# A minibinder on a Sphingomonas dehydrogenase

The surface this binder covers is a stretch of loops and short helices, mixing hydrophobic and charged side chains, on a Sphingomonas protein of the UDP-glucose/GDP-mannose dehydrogenase family. The binder, an 80-residue helical protein, meets it with its first two helices.

Target sequence: MNDGMAKWVAKDVHDWHKTGAGRILVLGLAFKQDVPDLRNSKIADLIAAFRNLGHQVDVHDPIVSPAEALREHGLEMILAPSDTYDLIVLAVPHRELLREFGRFAKLLATGGSIVDLKNALATSGQTPAGVKLWTM

Starting binder: FSEEYKREVKEKMLKAVEDAIELVKELKDPEFGKALAQYFARQFKEQLGLRKVYEKFKKMIDEGKSAEEVLKAMLEFLKQ

The predicted pose of the binder on its target:
């Protein structure tokens, strides 16, 4: 995902969701699924694009150290999400994130939506019932 | 939030601080170390609700203690 793609995704999700600026939880910051490497990750660009649209964005990645996220991208990760979110974005579908996805889904506000960048929820049979889903 | 959740956060924070200490020792970059210590200090307030503990570590940082020293003090606190 290059800069243009990140801006396009953020804009398309924003317009599709239609509730204006809100709180977003981004799951996954690593470059590749199940590898704790942040080099060349474009998820930082996506986070910036959502923030430029006025959203408050928390990012969580259980296999990446907070120190590395700060060093590589200047990003402060949240260690354990507990707030309510208007959008939950599954950006990098680490196995731990998929295994715990039901827990993250419970953090959705009423009328909240899920963004599945890599269509991982359908592939794993975890597509939530009754929740709007955005995919590429 | 449940006591189970707070314990989970404390455990994640402990591991993250251990990793941070190793990175600070490796990089030897005082400005980055300070930013990292400030990040972790805020997590005591934001994630654990421990405002007085946050103020303690913030004071150490503001007094110019090294990032390694501050992070080690945080680690000691988290192990209690």
């Amino acid at each position: 995902m290059n800069d243009g793609m990140a801006k396009w995704v953020a804009k398309d999700v924003h317009d599709w969701h239609k509730t204006g600026a809100g709180r977003i939880l981004v799951l996954g910051l690593a470059f590749k699924q199940d590898v704790p490497d942040l080099r060349n990750s474009k998820i930082a660009d996506l986070i910036a694009a959502f923030r430029n649209l006025g959203h408050q964005v928390d990012v969580h990645d259980p296999i990446v150290s907070p120190a590395e996220a700060l060093r590589e991208h200047g990003l402060e990760m949240i260690l354990a999400p507990s707030d309510t979110y208007d959008l939950i974005v599954l950006a990098v579908p680490h196995r731990e994130l998929l295994r715990e996805f039901g827990r993250f889904a419970k953090l959705l506000a009423t009328g909240g939506s899920i963004v599945d960048l890599k269509n991982a929820l359908a592939t794993s049979g975890q597509t939530p019932a009754g929740v709007k889903l955005w995919t590429m | 939030f449940s006591e189970e959740y707070k314990r989970e956060v404390k455990e994640k924070m402990l591991k993250a601080v251990e990793d941070a200490i190793e990175l600070v020792k490796e990089l030897k970059d005082p400005e980055f170390g300070k930013a990292l210590a400030q990040y972790f200090a805020r997590q005591f307030k934001e994630q654990l609700g421990l405002r007085k503990v946050y103020e303690k570590f913030k004071k150490m940082i503001d007094e110019g203690k090294s990032a390694e020293e501050v992070l080690k003090a945080m680690l000691e606190f988290l192990k209690q």

All structures and binding effects here are computed, not measured. Each trial mutates the template, meaning the best binder so far, and is compared with it.

## Trial 1: Q43→V

Problem: Is the Q43→V variant a stronger or weaker binder than the template?

Solution: Stronger, as predicted. In binder helix 2, glutamine makes no lasting target contact, whereas valine grazes target L79. Binder K12 also settles against L79 and E8 against target A80, though F1 leaves target S82. A small hydrophobic side chain plausibly suits the leucine better than an amide does. The mutation joins the template.

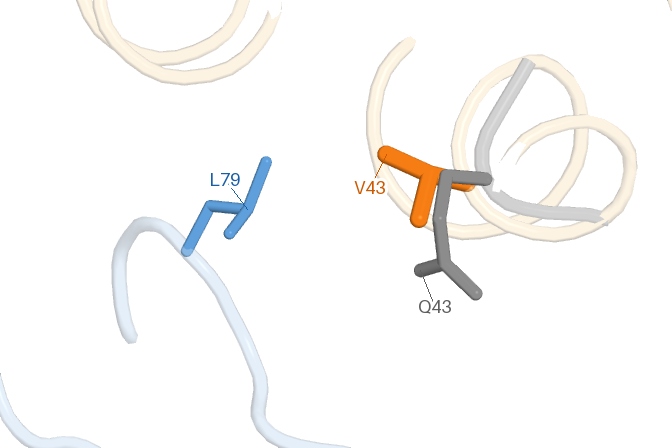
Q43→V beside target L79, with the old side chain gray, the new one orange and target residues blue. Only one of the repeated predictions is pictured each time, with dashes for its possible hydrogen bonds; the text goes by what most predictions agree on, which may be fewer bonds.

## Trial 2: E8→Q/A16→V

Problem: Should E8→Q/A16→V be considered a gain-of-binding variant?

Solution: No, it is predicted to lose binding. In helix 1, neutral Q8 gives up glutamate's salt bridge with target R103 and its contact with target A80. V16 rests on target P66 as alanine does, but is bulkier. Lost charge, crowding or both could be responsible, and the template stands.

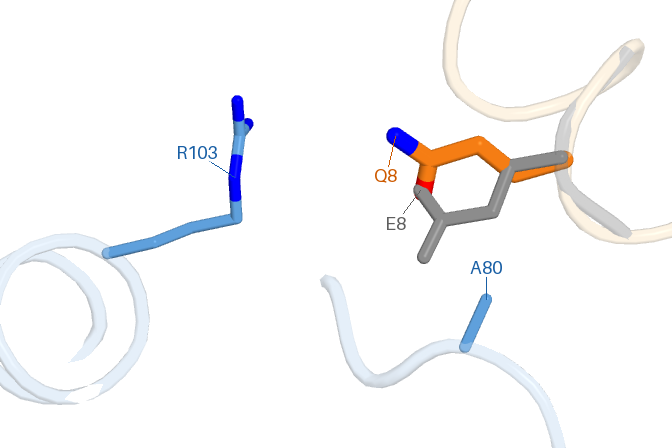
E8→Q with target A80 and R103.

## Trial 3: K12→R/A35→K

Problem: Would K12→R/A35→K make this binder worse or better at binding the target?

Solution: Better, in the model. R12 in helix 1 keeps lysine's packing and backbone hydrogen bond with target L79, adding a hydrogen bond to target H60 and a salt bridge with target E96. Binder V9 also reaches L79. Position 35 in helix 2 only brushes target L70, before and after. Arginine's broad charged tip is the likelier cause, but neither mutation is tested alone. Both are carried forward.

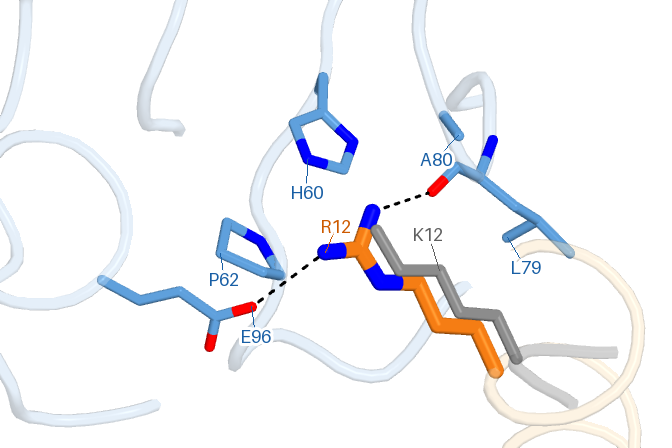
K12→R among target H60, L79 and E96.

## Trial 4: R12→W/K35→E

Problem: Does R12→W/K35→E leave binding increased, decreased or unchanged?

Solution: Greatly decreased, by prediction. Tryptophan lies against target P62 and L79 but forfeits arginine's bonds to target H60, E96 and the L79 backbone. E35 leans more fully on target L70. The ring probably cannot replace those polar links, though the charge reversal at 35 may contribute. Neither mutation is kept.

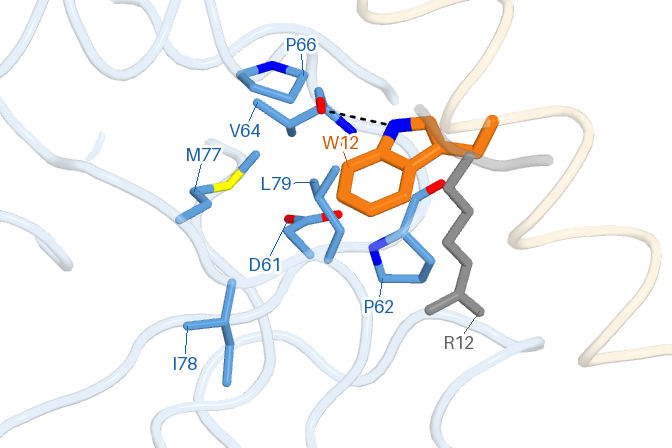
R12→W near target P62 and L79.

## Trial 5: Y5→K/L23→R

Problem: Does Y5→K/L23→R improve recognition of the target?

Solution: No, predicted recognition worsens. Early in helix 1, K5 hydrogen-bonds to target S82 but loses tyrosine's packing and backbone bond with target A80. Further along, R23 trades leucine's contacts with target A67 and R71 for a salt bridge with target E68. Binder V9 also leaves target L79. The new polar links seem not to repay the lost packing, and the pair is dropped.

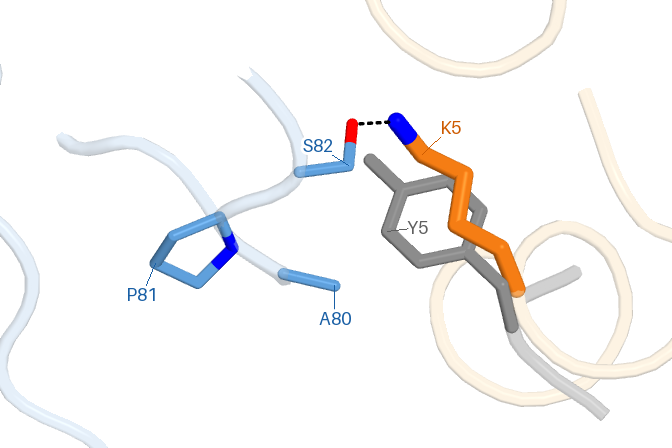
Y5→K beside target A80, P81 and S82.

## Trial 6: E8→I/L23→V

Problem: Does E8→I/L23→V strengthen binding to the target?

Solution: No, computed binding stays about the same. I8 loses the salt bridge with target R103 and only skims target A80, while the shorter V23 keeps target A67 but not R71. Binder D19 gains a hydrogen bond to target S65, and R12 loses its bond to target H60. Unless these effects cancel, the R103 bridge appears dispensable, which casts suspicion on A16→V in trial 2. The template is unchanged.

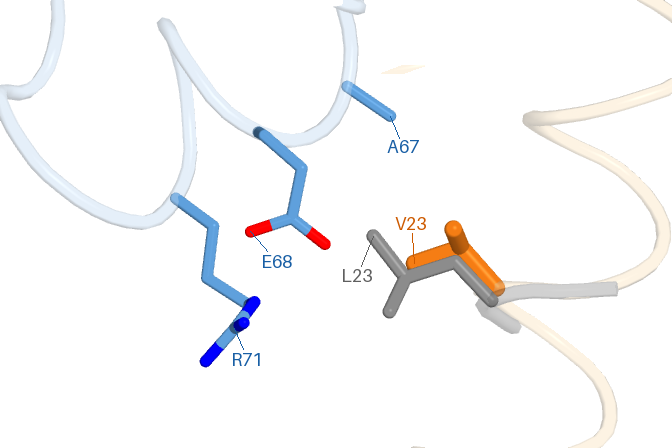
L23→V facing target A67, E68 and R71.

## Trial 7: R12→N

Problem: Is the R12→N variant a stronger or weaker binder than the template?

Solution: Weaker, the model predicts. Short, neutral asparagine keeps none of arginine's contacts with target H60, L79 and E96, and binder V9 slips off L79. Together with trial 4, this suggests that position 12 needs both reach and positive charge. Arginine stays.

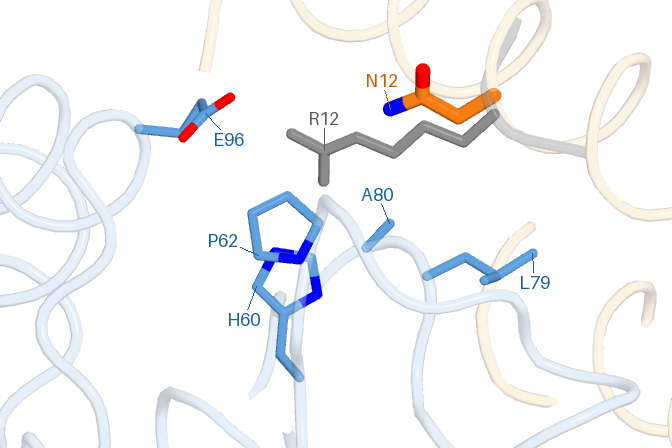
R12→N with target H60, L79 and E96.

## Trial 8: A16→I

Problem: Should A16→I count as a gain-of-binding variant?

Solution: No, a loss of binding is expected. Isoleucine touches target L79 as well as alanine's partner, target P66. However, binder V9 loses L79, and the hydrogen bonds from binder R12 to target H60 and binder Q47 to the target A80 backbone disappear. The added bulk probably wedges its neighbors away, so alanine is retained.

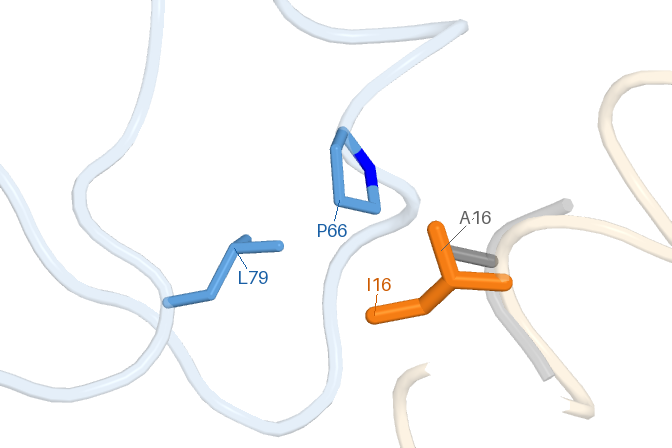
A16→I beside target P66 and L79.

## Trial 9: L23→E/F32→L

Problem: Would L23→E/F32→L make the binder worse or better at binding?

Solution: Worse, by prediction. E23 forms a salt bridge with target R71 in place of leucine's packing against target A67 and R71. In helix 2, L32 still meets target L70 and R71, with a smaller side chain. Either charge at 23 now accompanies a loss, hinting at a hydrophobic preference, though neither is tested alone. The template stands.

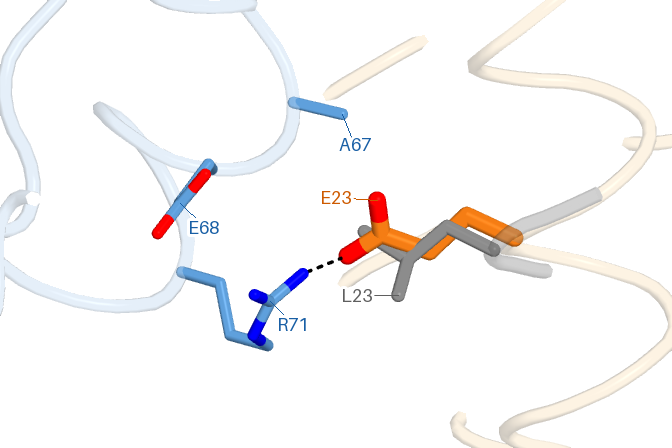
L23→E near target A67, E68 and R71.

## Trial 10: V53→T

Problem: Is binding increased, decreased or unchanged by V53→T?

Solution: Increased, in the model. Position 53 lies in helix 3, and neither valine nor the similarly shaped but polar threonine holds a target contact. The only new feature is binder E8 lying near the like-charged target E100, so the contacts do not explain the gain. The mutation enters the template.

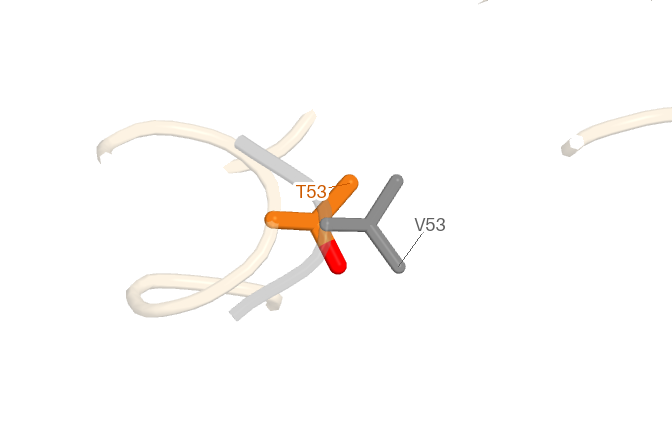
V53→T, with no target residue close enough to draw.

## Trial 11: A20→M

Problem: Does A20→M confer improved recognition of the target?

Solution: No, predicted recognition worsens sharply. In helix 1, alanine just grazes target A67, while methionine presses against it and binder L23 loses that contact. Binder Y5 gains target P81, and E8 moves away from target E100. The long side chain likely shifts a helix that needs to sit close. Alanine stays.

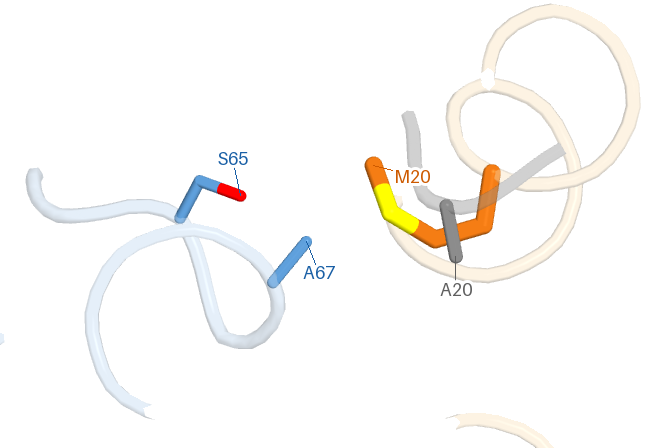
A20→M beside target S65 and A67.

## Trial 12: K10→R/E31→K

Problem: Does K10→R/E31→K strengthen binding?

Solution: No, modelled binding is about the same. Position 10 in helix 1 stays positive and position 31 in helix 2 reverses charge, but neither engages the target before or after. The pair is not adopted.

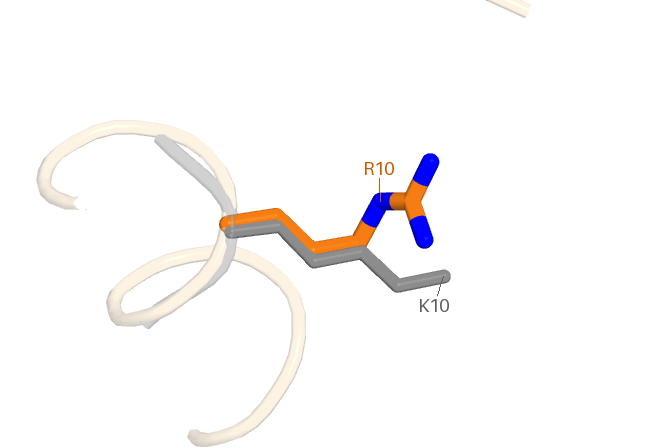
K10→R, with no target residue near enough to show.

## Trial 13: E31→K

Problem: Is E31→K alone a stronger or weaker binder than the template?

Solution: Neither, it is predicted to be on par. Glutamate and lysine both stay clear of the target, so the charge here seems unimportant. The template keeps glutamate.

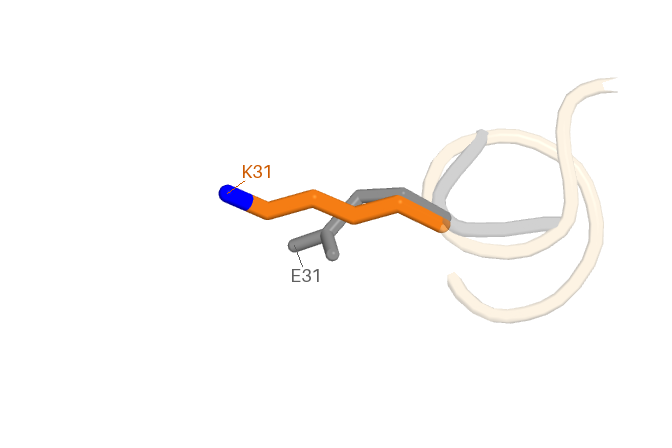
E31→K, with no target residue within drawing range.

## Trial 14: A16→Q/F32→Y

Problem: Should A16→Q/F32→Y be considered a gain-of-binding variant?

Solution: No, it is computed to lose binding. Q16 still meets target P66. Y32 keeps phenylalanine's contacts with target L70 and R71 and adds a hydrogen bond to the target A67 backbone, while binder L23 loses A67. Every larger residue tried at 16 accompanies a loss, pointing to crowding, but tyrosine may share the blame. Both are discarded.

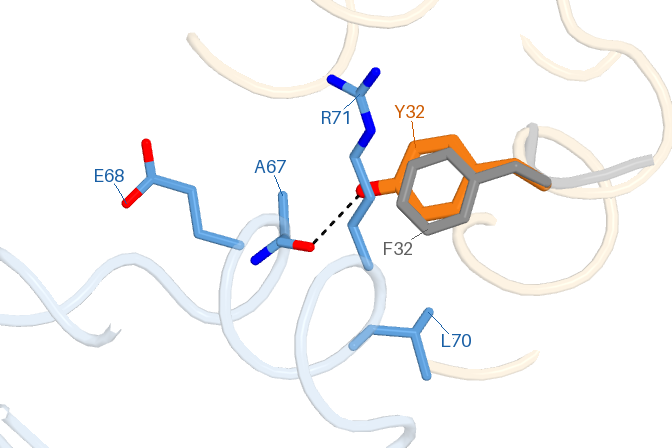
F32→Y among target A67, L70 and R71.

## Trial 15: K10→R

Problem: Would K10→R alone make binding worse or better?

Solution: Neither, according to the prediction. One long, positive side chain replaces another without reaching the target, consistent with trial 12. Lysine remains.

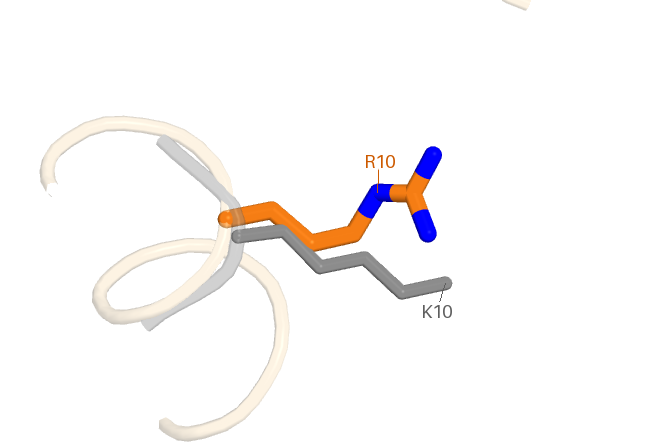
K10→R, with no target residue close enough to appear.

## Trial 16: Y39→N

Problem: Does Y39→N leave binding increased, decreased or unchanged?

Solution: Greatly decreased, as modelled. In helix 2, tyrosine lies against target P66 and E76 and hydrogen-bonds to the target M77 backbone. Asparagine retains only E76, and binder Q47 loses target I78. New contacts from binder Y5 to target S82 and binder K35 to target L70 do not compensate. The ring's bulk and its hydroxyl's reach probably both matter, and tyrosine stays.

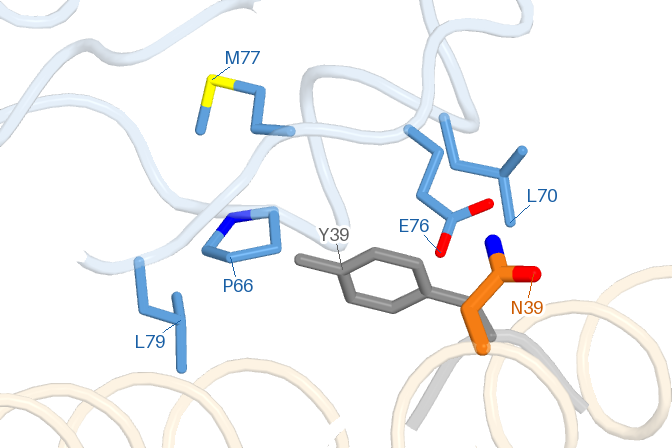
Y39→N with target P66, E76 and M77.

## The resulting binder

The best design comes from trial 10 and carries K12→R/A35→K/Q43→V/V53→T. It is predicted to bind far better than the start, with a confidently modelled interface.

Final binder: FSEEYKREVKERMLKAVEDAIELVKELKDPEFGKKLAQYFARVFKEQLGLRKTYEKFKKMIDEGKSAEEVLKAMLEFLKQ

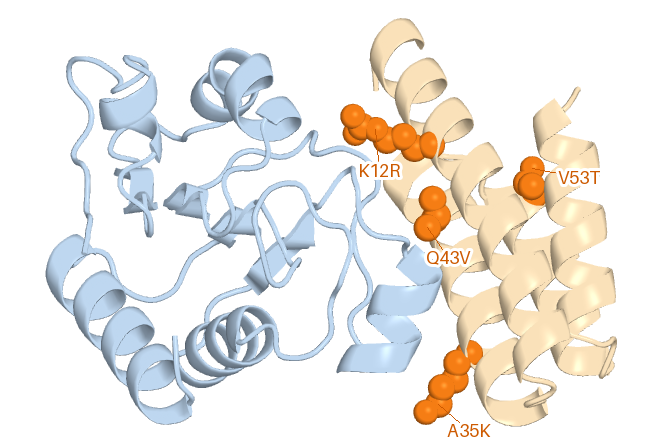
The final complex, with the target pale blue, the binder pale orange and the mutated side chains as orange spheres.

## What this target wants

The predictions favor a long, positive arginine at binder position 12, linking target H60, L79 and E96, and tyrosine at 39, spanning target P66, E76 and the M77 backbone. Binder V9, M13 and, lightly, V43 give L79 hydrophobic company, while L23, F32 and L36 cover the target helix bearing A67, L70 and R71. Binder Y5 holds target A80 and S82, though its contribution is never isolated.

They also favor alanine at binder positions 16 and 20, where helix 1 passes close to target P66 and A67, and threonine at 53, for reasons the contacts leave open. Positions 10 and 31 tolerate the swaps tried. The changes to avoid are extra bulk at 16 or 20, shrinking Y39, removing the charge and reach of R12 and, less certainly, exchanging hydrophobic packing at 23 for a salt bridge.